# A nanobody against a HotDog domain, side chain by side chain

The surface this nanobody covers runs along an exposed strand of the HotDog ACOT-type domain-containing protein from Tepidimonas fonticaldi. A helix flanks one side, a neighbouring strand flanks the other, and a tryptophan sits in a loop at one end.

Target sequence: MAHANAHHALTVVDMAWPDQCNHHGTLFGGAALSWLDRTAFILASRELGGAVVTAALERVQFSAPLPSGHLGECLARIVRRGRRSGAVRALMDASDARGACPSRCCDVLLTYVALPD

Starting nanobody: QVQLVESGGGSVQAGGSLRLSCAASGNISDFYLMGWFRQAPGKEREGVAALNLADGNTYYADSVKGRFTVSLDNAKNTVYLQMNSLKPEDTALYYCAAVPRILYHKDGDPPPGIYWGQGTQVTVSA

Co-folded model of the target and the binder:
């Protein structure tokens, strides 16, 4: 059975605000990871039914910059679900509504574990 | 569905002012950000000014700081862009955009996109 028929994905769109950008005018890598962790955290919390903590970030790739004032689309999806844990793949793409293919900015695998009730 | 309708574009001489309006129909309570983007011929679309609807923070491109002001009228569901001291380089097609707060969706389905207006032309002559 494919997992594609469940609410296993979340998209959050945000702008690269100037105060989150380096002096070259692009989003800090740490800010990008914070967006992805936040997006994946929200999804994991809903899917695991309560409070979770981030247990690991793995396979982080920064493939392209996100310039200040541009929109980034953060897509998170559940790729593995255990009893009290979940693995989430999170991607950030630069958004372009009118004519260029989205450009992959960041890709990470995150693991969340549920806290005791 | 939400639709965005821009108005207020036109032609003006350098140094002049224009005020753009973006009226949103439908339920905008789910939006996190509304703002203005522009695209000049031969250039990529770029952010001009935006407002975070949750906390009131604003963004301005460096090229417009001190000249442009973004604001919101909640009662009318309308975002404004006041453009003062206009320059020829401000000539562009200006778009309103609205960004949803959170978009749960099925894996494999395209996420609901950013809402865009159709654009309003601003032309600044020397």
């Amino acid at each position: 059975m494919a997992h594609a028929n469940a609410h296993h994905a979340l998209t959050v769109v945000d702008m690269a605000w100037p105060d989150q950008c380096n002096h070259h005018g692009t989003l800090f890598g740490g800010a990008a990871l914070s967006w992805l962790d936040r997006t994946a955290f929200i999804l994991a919390s809903r899917e695991l039914g309560g409070a979770v903590v981030t247990a690991a970030l793995e396979r982080v790739q920064f493939s392209a910059p996100l310039p200040s004032g541009h929109l980034g689309e953060c897509l998170a999806r559940i790729v593995r679900r255990g009893r009290r844990s979940g693995a989430v793949r999170a991607l950030m793409d630069a958004s372009d509504a009118r004519g260029a293919c989205p450009s992959r900015c960041c890709d990470v695998l995150l693991t969340y574990v549920a806290l005791p009730d | 569905q939400v639709q965005l309708v821009e108005s207020g574009g036109g032609s003006v001489q350098a140094g002049g002012s224009l005020r753009l309006s973006c009226a949103a129909s439908g339920n905008i309570s789910d939006f996190y950000l509304m703002g203005w983007f522009r695209q000049a011929p031969g250039k990529e679309r770029e952010g001009v000014a935006a407002l975070n609807l949750a906390d009131g923070n604003t963004y301005y491109a460096d090229s417009v700081k001190g000249r442009f002001t973004v604001s919101l009228d909640n009662a009318k569901n309308t975002v404004y862009l006041q453009m003062n001291s206009l320059k020829p380089e401000d000539t562009a097609l200006y778009y309103c955009a609205a960004v949803p707060r959170i978009l749960y969706h099925k894996d494999g389905d395209p996420p609901p996109g950013i809402y865009w207006g159709q654009g309003t032309q601003v032309t600044v002559s020397a």

All structures and changes in binding described here are computed predictions, not laboratory measurements. Residues are numbered sequentially along each chain rather than by an antibody scheme.

At the start, the binder's CDR3 loop pairs its backbone with target A9 and T11. CDR1 and CDR2 gather around target W17, while framework residues cover target L71. Each design is compared with the parent sequence, the best one so far, and its substitutions are dropped unless it becomes the new parent.

## CDR3 and the flanking loops

Q: What happens with Y59T in CDR2, together with I102L and I114T in CDR3?

A: Predicted binding is much weaker. In the parent, Y59 lies against target M15, W17, P18 and G69, I102 against target L10, and I114 against target V13 and L71. The variant cannot be placed reliably, so lost nonpolar coverage from the small threonines is only a plausible cause.

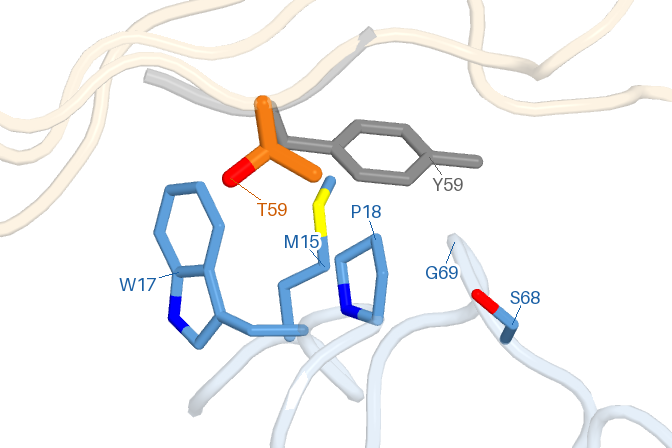
Y59T is overlaid on the parent pose by target M15, W17 and P18, with the old side chain gray, the new one orange and target residues blue. In every panel, a dashed line is a polar contact in that particular model; the text goes by what most predictions agree on, which may be fewer bonds.

Q: How does CDR3 respond to I102L, K106S, G108D and I114V?

A: This design is more likely to bind, by the model, and becomes the parent sequence. L102 keeps target L10 and also reaches I42 on the target helix, while V114 still covers target V13 and L71. S106 remains peripheral, D108 has no steady partner, and binder P111 loses target T11. Leucine's reach may help, though no substitution is isolated.

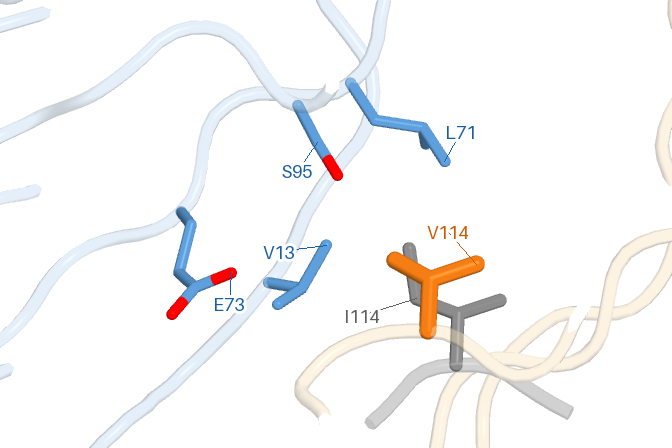
I114V is shown beside target V13, L71, E73 and S95.

Q: Suppose CDR3 next takes L102S and G113F?

A: The pair is expected to reduce affinity sharply, and no dependable binding pose emerges. Serine probably cannot replace leucine against target L10 and I42. Phenylalanine may also crowd the spot where glycine only grazes target V13 and E73.

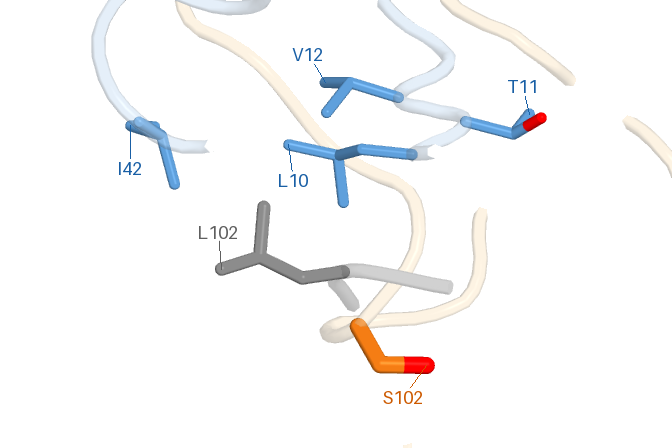
L102S is overlaid on the parent pose near target L10, V12 and I42.

Q: What about Y59D in CDR2, with Y104D and G113Y in CDR3?

A: These are predicted to be severely damaging, leaving the complex uncertain. The parent's Y59 covers the patch around target W17, and Y104 rests on target H7, L10, L43 and R46. Short, charged aspartates likely stand in poorly for those rings, and added bulk at 113 may contribute.

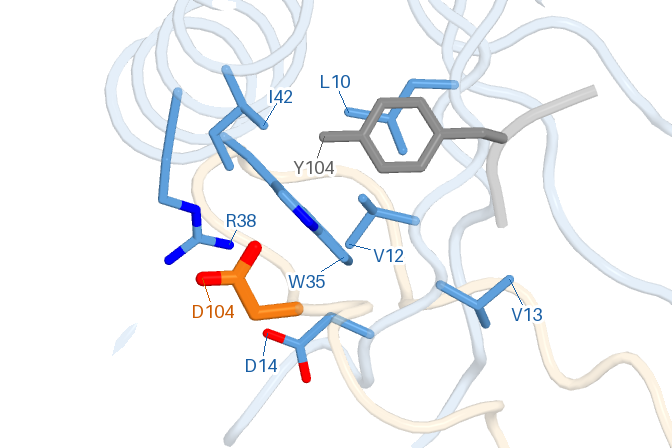
Y104D is overlaid on the parent pose with target L10, V12, R38 and I42.

Q: How do two glutamates fare, T58E in CDR2 and G113E in CDR3?

A: They are predicted to diminish binding. Position 58 only brushes target W17 before and after, but E113 now presses against target E73. Repulsion between these acids may outweigh a new salt bridge from binder D107 to target R77.

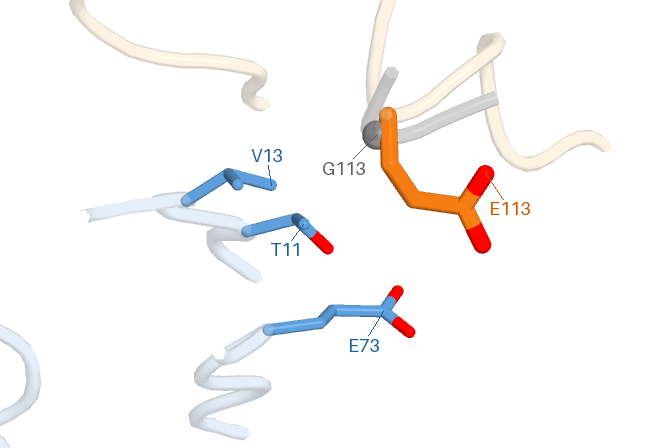
G113E appears with target T11, V13 and E73.

Q: What follows from L33D in CDR1, plus L103K, S106T and D107N in CDR3?

A: The design is far less likely to bind, by the model, and its placement is unresolved. In the parent, L33 contacts target W17 and L103 contacts target T11, while positions 106 and 107 touch the target only lightly. Putting charges in place of the packed leucines is the likelier problem.

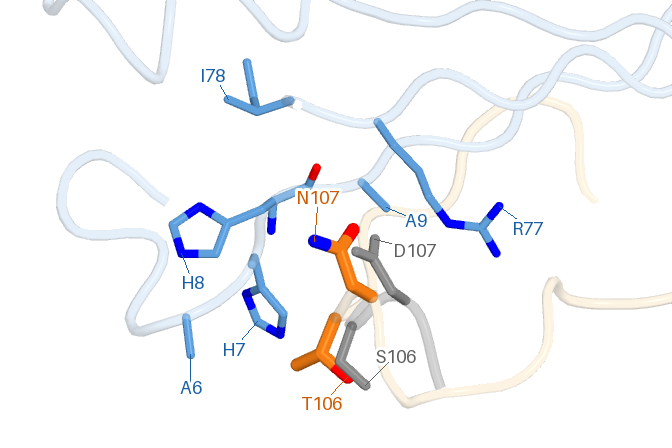
D107N and S106T are drawn with target A6, H7, A9 and R77.

Q: And L33E, T58I and L102I, one in each CDR?

A: Expected affinity falls steeply, with no trustworthy pose to inspect. T58 has little contact to lose, and I102 restores a residue that sits on target L10 in the starting design. Suspicion therefore falls on another acid replacing L33 beside target W17.

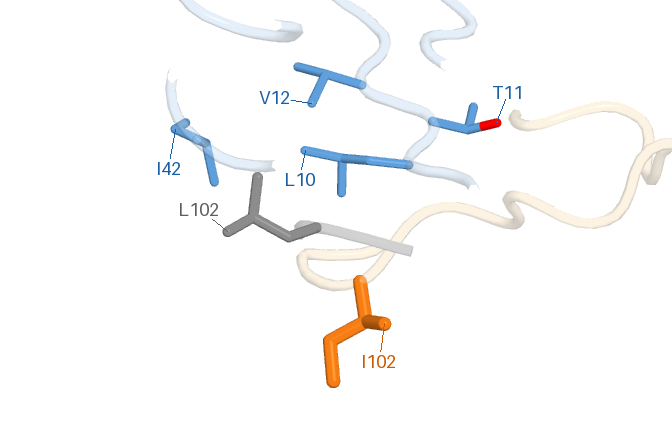
L102I is overlaid on the parent pose by target L10, V12 and I42.

Q: Where do Y32L, Y59A and R101N lead, again one per CDR?

A: They lead to much weaker predicted binding and an unsettled pose. Leucine cannot make Y32's hydrogen bond to target D14, and alanine cannot span Y59's patch around target M15 and W17. R101 merely skims target T11, so the tyrosines probably matter more.

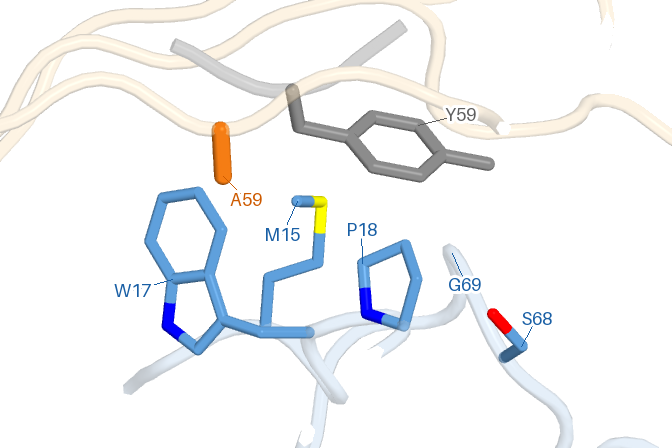
Y59A is shown against target M15, W17, P18 and G69.

## The strand edge and its neighbours

Q: What is the effect of N57K in CDR2 and L103V in CDR3?

A: Together they are predicted to boost binding, and both enter the parent sequence. N57 has no steady contact, whereas K57 lies against target W17, as lysine's long chain often does on aromatic rings. V103 gives up side-chain packing on target T11 but keeps the backbone hydrogen bond. The added tryptophan contact may explain the gain.

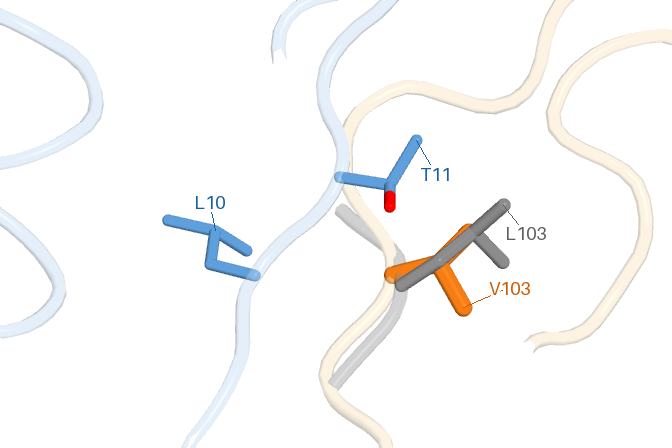
L103V sits alongside target L10 and T11.

Q: Now consider K57S in CDR2 with V103F, Y104T and D107Y in CDR3: what results?

A: Predicted binding is weaker. S57 largely lets go of target W17, and F103 loses the backbone bond to target T11. T104 hydrogen-bonds to target R46 but lacks the tyrosine's packing. Y107 trades a salt bridge with target R77 for packing there and a backbone bond to target H7, apparently too little compensation.

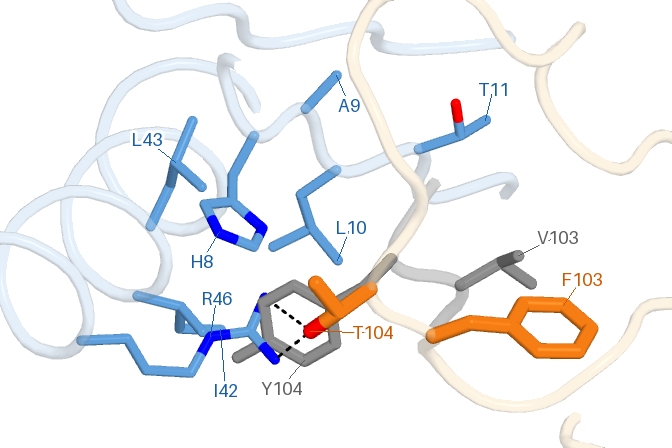
Y104T and V103F are drawn with target L10, T11, I42 and R46.

Q: What if Y32E in CDR1 accompanies V103Y, D107S and V114N in CDR3?

A: This set is expected to reduce affinity. E32 puts a like charge beside target D14 in place of a hydrogen bond, S107 loses the salt bridge to target R77, and polar N114 withdraws from target V13 and L71. Y103 keeps the backbone bond to target T11, making the other substitutions likelier causes.

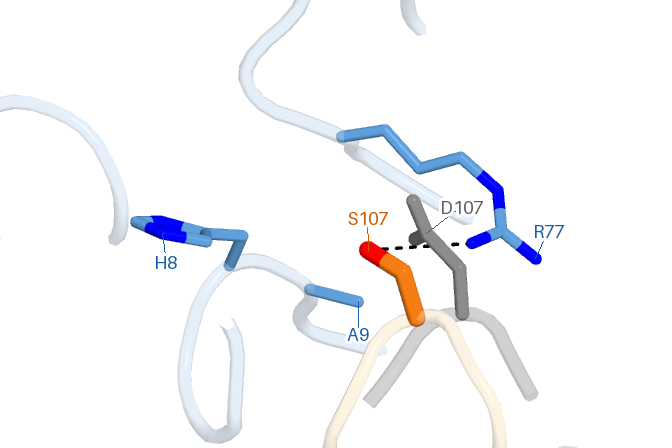
D107S appears near target H8, A9 and R77.

Q: How does Y32W in CDR1 do with L102I, V103H and V114L in CDR3?

A: The design is less likely to bind, by the model. W32 bonds to the backbone of target V13 instead of to target D14 and W17. I102 still contacts target L10, H103 keeps the strand pairing, and L114 covers target V13 and L71, although binder W116 loses target L71. With so much preserved, the contacts give no clear cause.

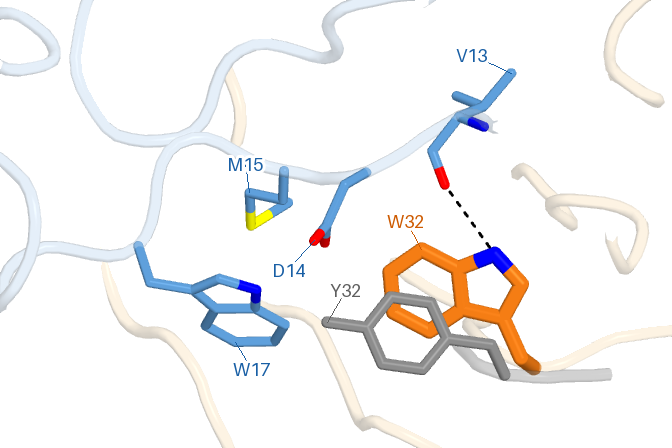
Y32W is shown with target V13, D14, M15 and W17.

Q: What comes of Y32L, T58S, Y59Q and Y104V, spread across the CDRs?

A: The combination is predicted to be damaging. L32 loses the hydrogen bonds to target D14 and W17, Q59 retains only target W17, and V104 scarcely reaches target L10 and R46. S58 makes no steady contact. The binder shifts and its framework meets target G69 and H70, which suggests that the lost rings help set its orientation.

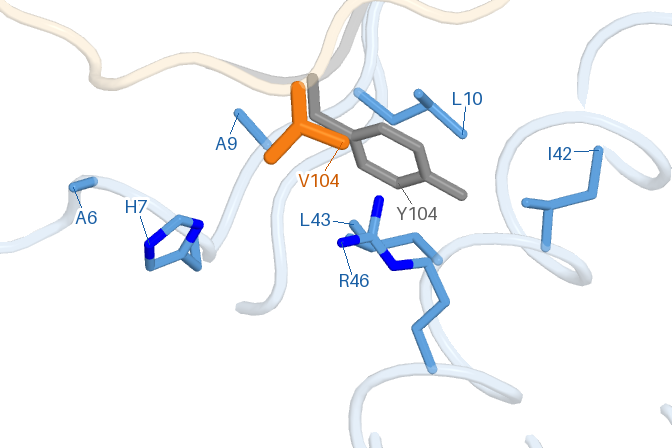
Y104V is drawn among target H7, L10, I42, L43 and R46.

Q: What do K57M in CDR2 and V99W and V103D in CDR3 bring?

A: They are predicted to diminish binding greatly. M57 keeps target W17, W99 extends from target V13 to L71, and D103 keeps its backbone bond. Elsewhere, however, binder V114 loses target V13, Y104 loses target H7, and H105 loses a backbone bond to target H8. Tryptophan's bulk or aspartate's poor fit to strands may disturb CDR3, though the contacts hardly explain so large a drop.

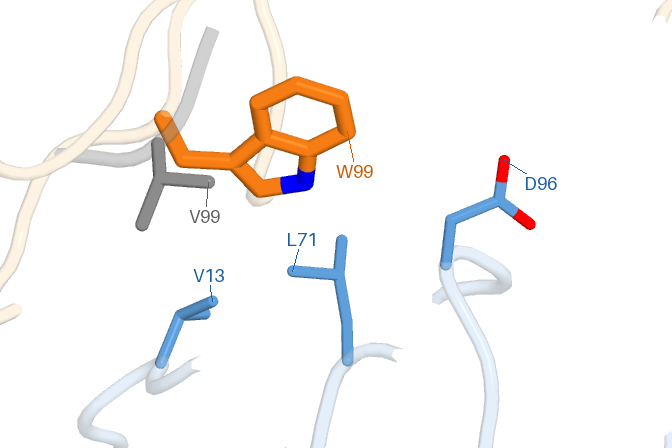
V99W appears beside target V13, L71 and D96.

## Around the tryptophan and along the helix

Q: How about Y59H in CDR2, with R101E and G113D in CDR3?

A: Expected affinity is reduced. H59 holds only target W17 out of the tyrosine's broad patch, and binder Y32, N52 and K57 lose their contacts with that tryptophan. E101 has no steady partner, while D113 brings an acid near target E73. Lost coverage and repulsion could both contribute.

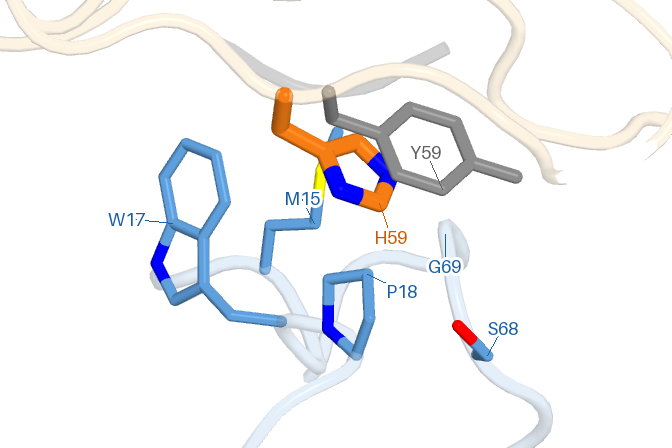
Y59H is shown by target M15, W17, P18 and G69.

Q: What does L33Y in CDR1 do alongside Y104F and V114Q in CDR3?

A: The result is weaker predicted binding. Y33 leaves target M15 and W17 for target D14, and its neighbour Y32 loses its hydrogen bonds. F104 adds target I42 and L43, while Q114 keeps its packing and bonds to target S95. The disruption in CDR1 seems the likeliest cost.

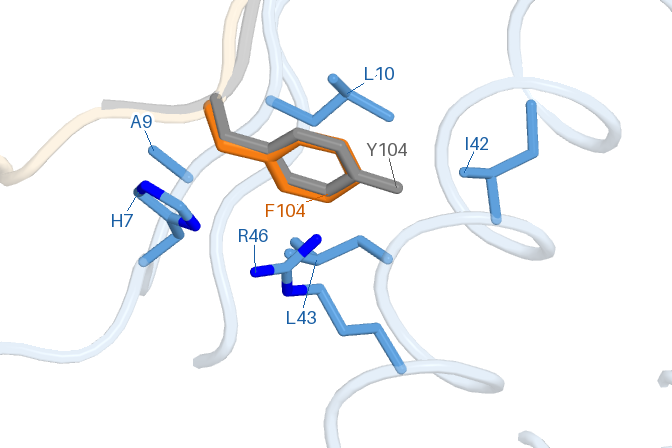
Y104F is drawn with target L10, I42, L43 and R46.

Q: And if Y104F comes with N52Q and L53V in CDR2?

A: This combination is expected to enhance affinity, and it becomes the parent sequence. F104 gives up target H7, keeps target L10 and R46, and gains target I42 and L43. Position 52 stays on target W17, and 53 stays out of contact. A ring without a hydroxyl plausibly suits the nonpolar helix face, although the previous design shows that it guarantees no gain.

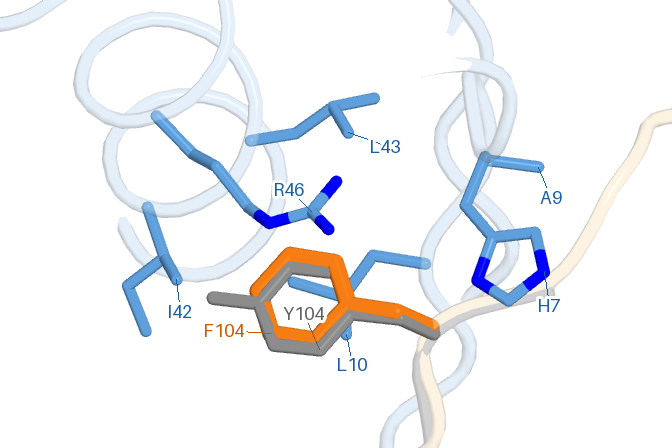
Y104F is seen among target H7, L10, I42, L43 and R46.

## The rim of the interface

Q: What happens with D30S in CDR1 and R101F and S106L in CDR3?

A: These substitutions are predicted to be advantageous and are kept. Positions 30 and 101 have no steady contact before or after. Where serine only grazes the surface, L106 nestles against target H3, A6 and H8, and neighbouring D107 gains packing and hydrogen bonds with target H7. Leucine may help settle the target's N-terminal segment against CDR3, though indirect effects of the other substitutions remain possible.

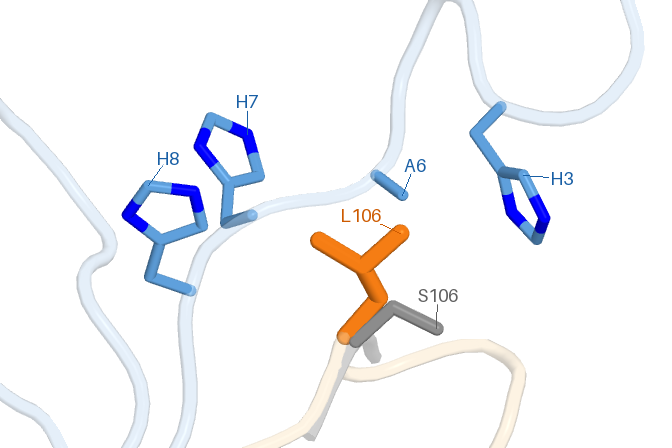
S106L is shown with target H3, A6, H7 and H8.

## The whole interface

That last design is the best overall, with much stronger predicted binding than the start. It carries D30S, N52Q, L53V, N57K, R101F, I102L, L103V, Y104F, K106L, G108D and I114V.

Final nanobody: QVQLVESGGGSVQAGGSLRLSCAASGNISSFYLMGWFRQAPGKEREGVAALQVADGKTYYADSVKGRFTVSLDNAKNTVYLQMNSLKPEDTALYYCAAVPFLVFHLDDDPPPGVYWGQGTQVTVSA

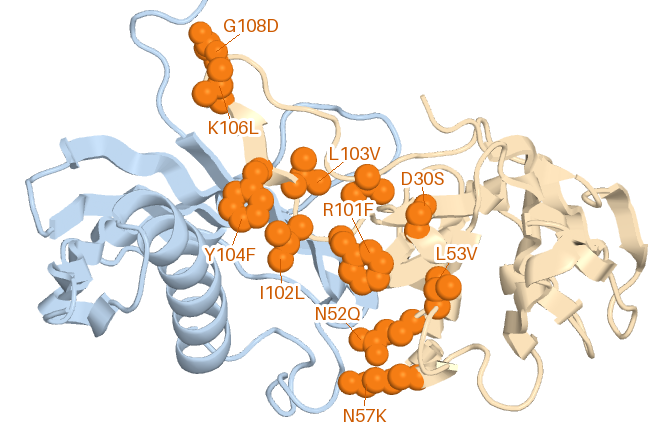
The final complex shows the target in pale blue and the binder in pale orange, with side chains that differ from the start as orange spheres.

Because substitutions always come in groups, the preferences at each position are inferences. The predictions favor a CDR3 whose backbone pairs with target T11, A9 and H7 through binder positions 103, 105 and 107. Around that pairing they favor nonpolar side chains: leucine at 102 on target L10, phenylalanine at 104 on the target helix, leucine at 106 on the target's N-terminal segment, and compact valines at 99 and 114 over target V13 and L71.

At the other end, they favor tyrosine at 32 to hydrogen-bond with target D14 and tyrosine at 59 to span target M15, W17, P18 and G69, with binder L33, Q52 and K57 enclosing the tryptophan. They disfavor small or polar replacements for the rings at 59 and 104, and larger residues in place of G113. They also argue against acids at binder 32 and 113, which face target D14 and E73, and at binder 33, which lies against target W17.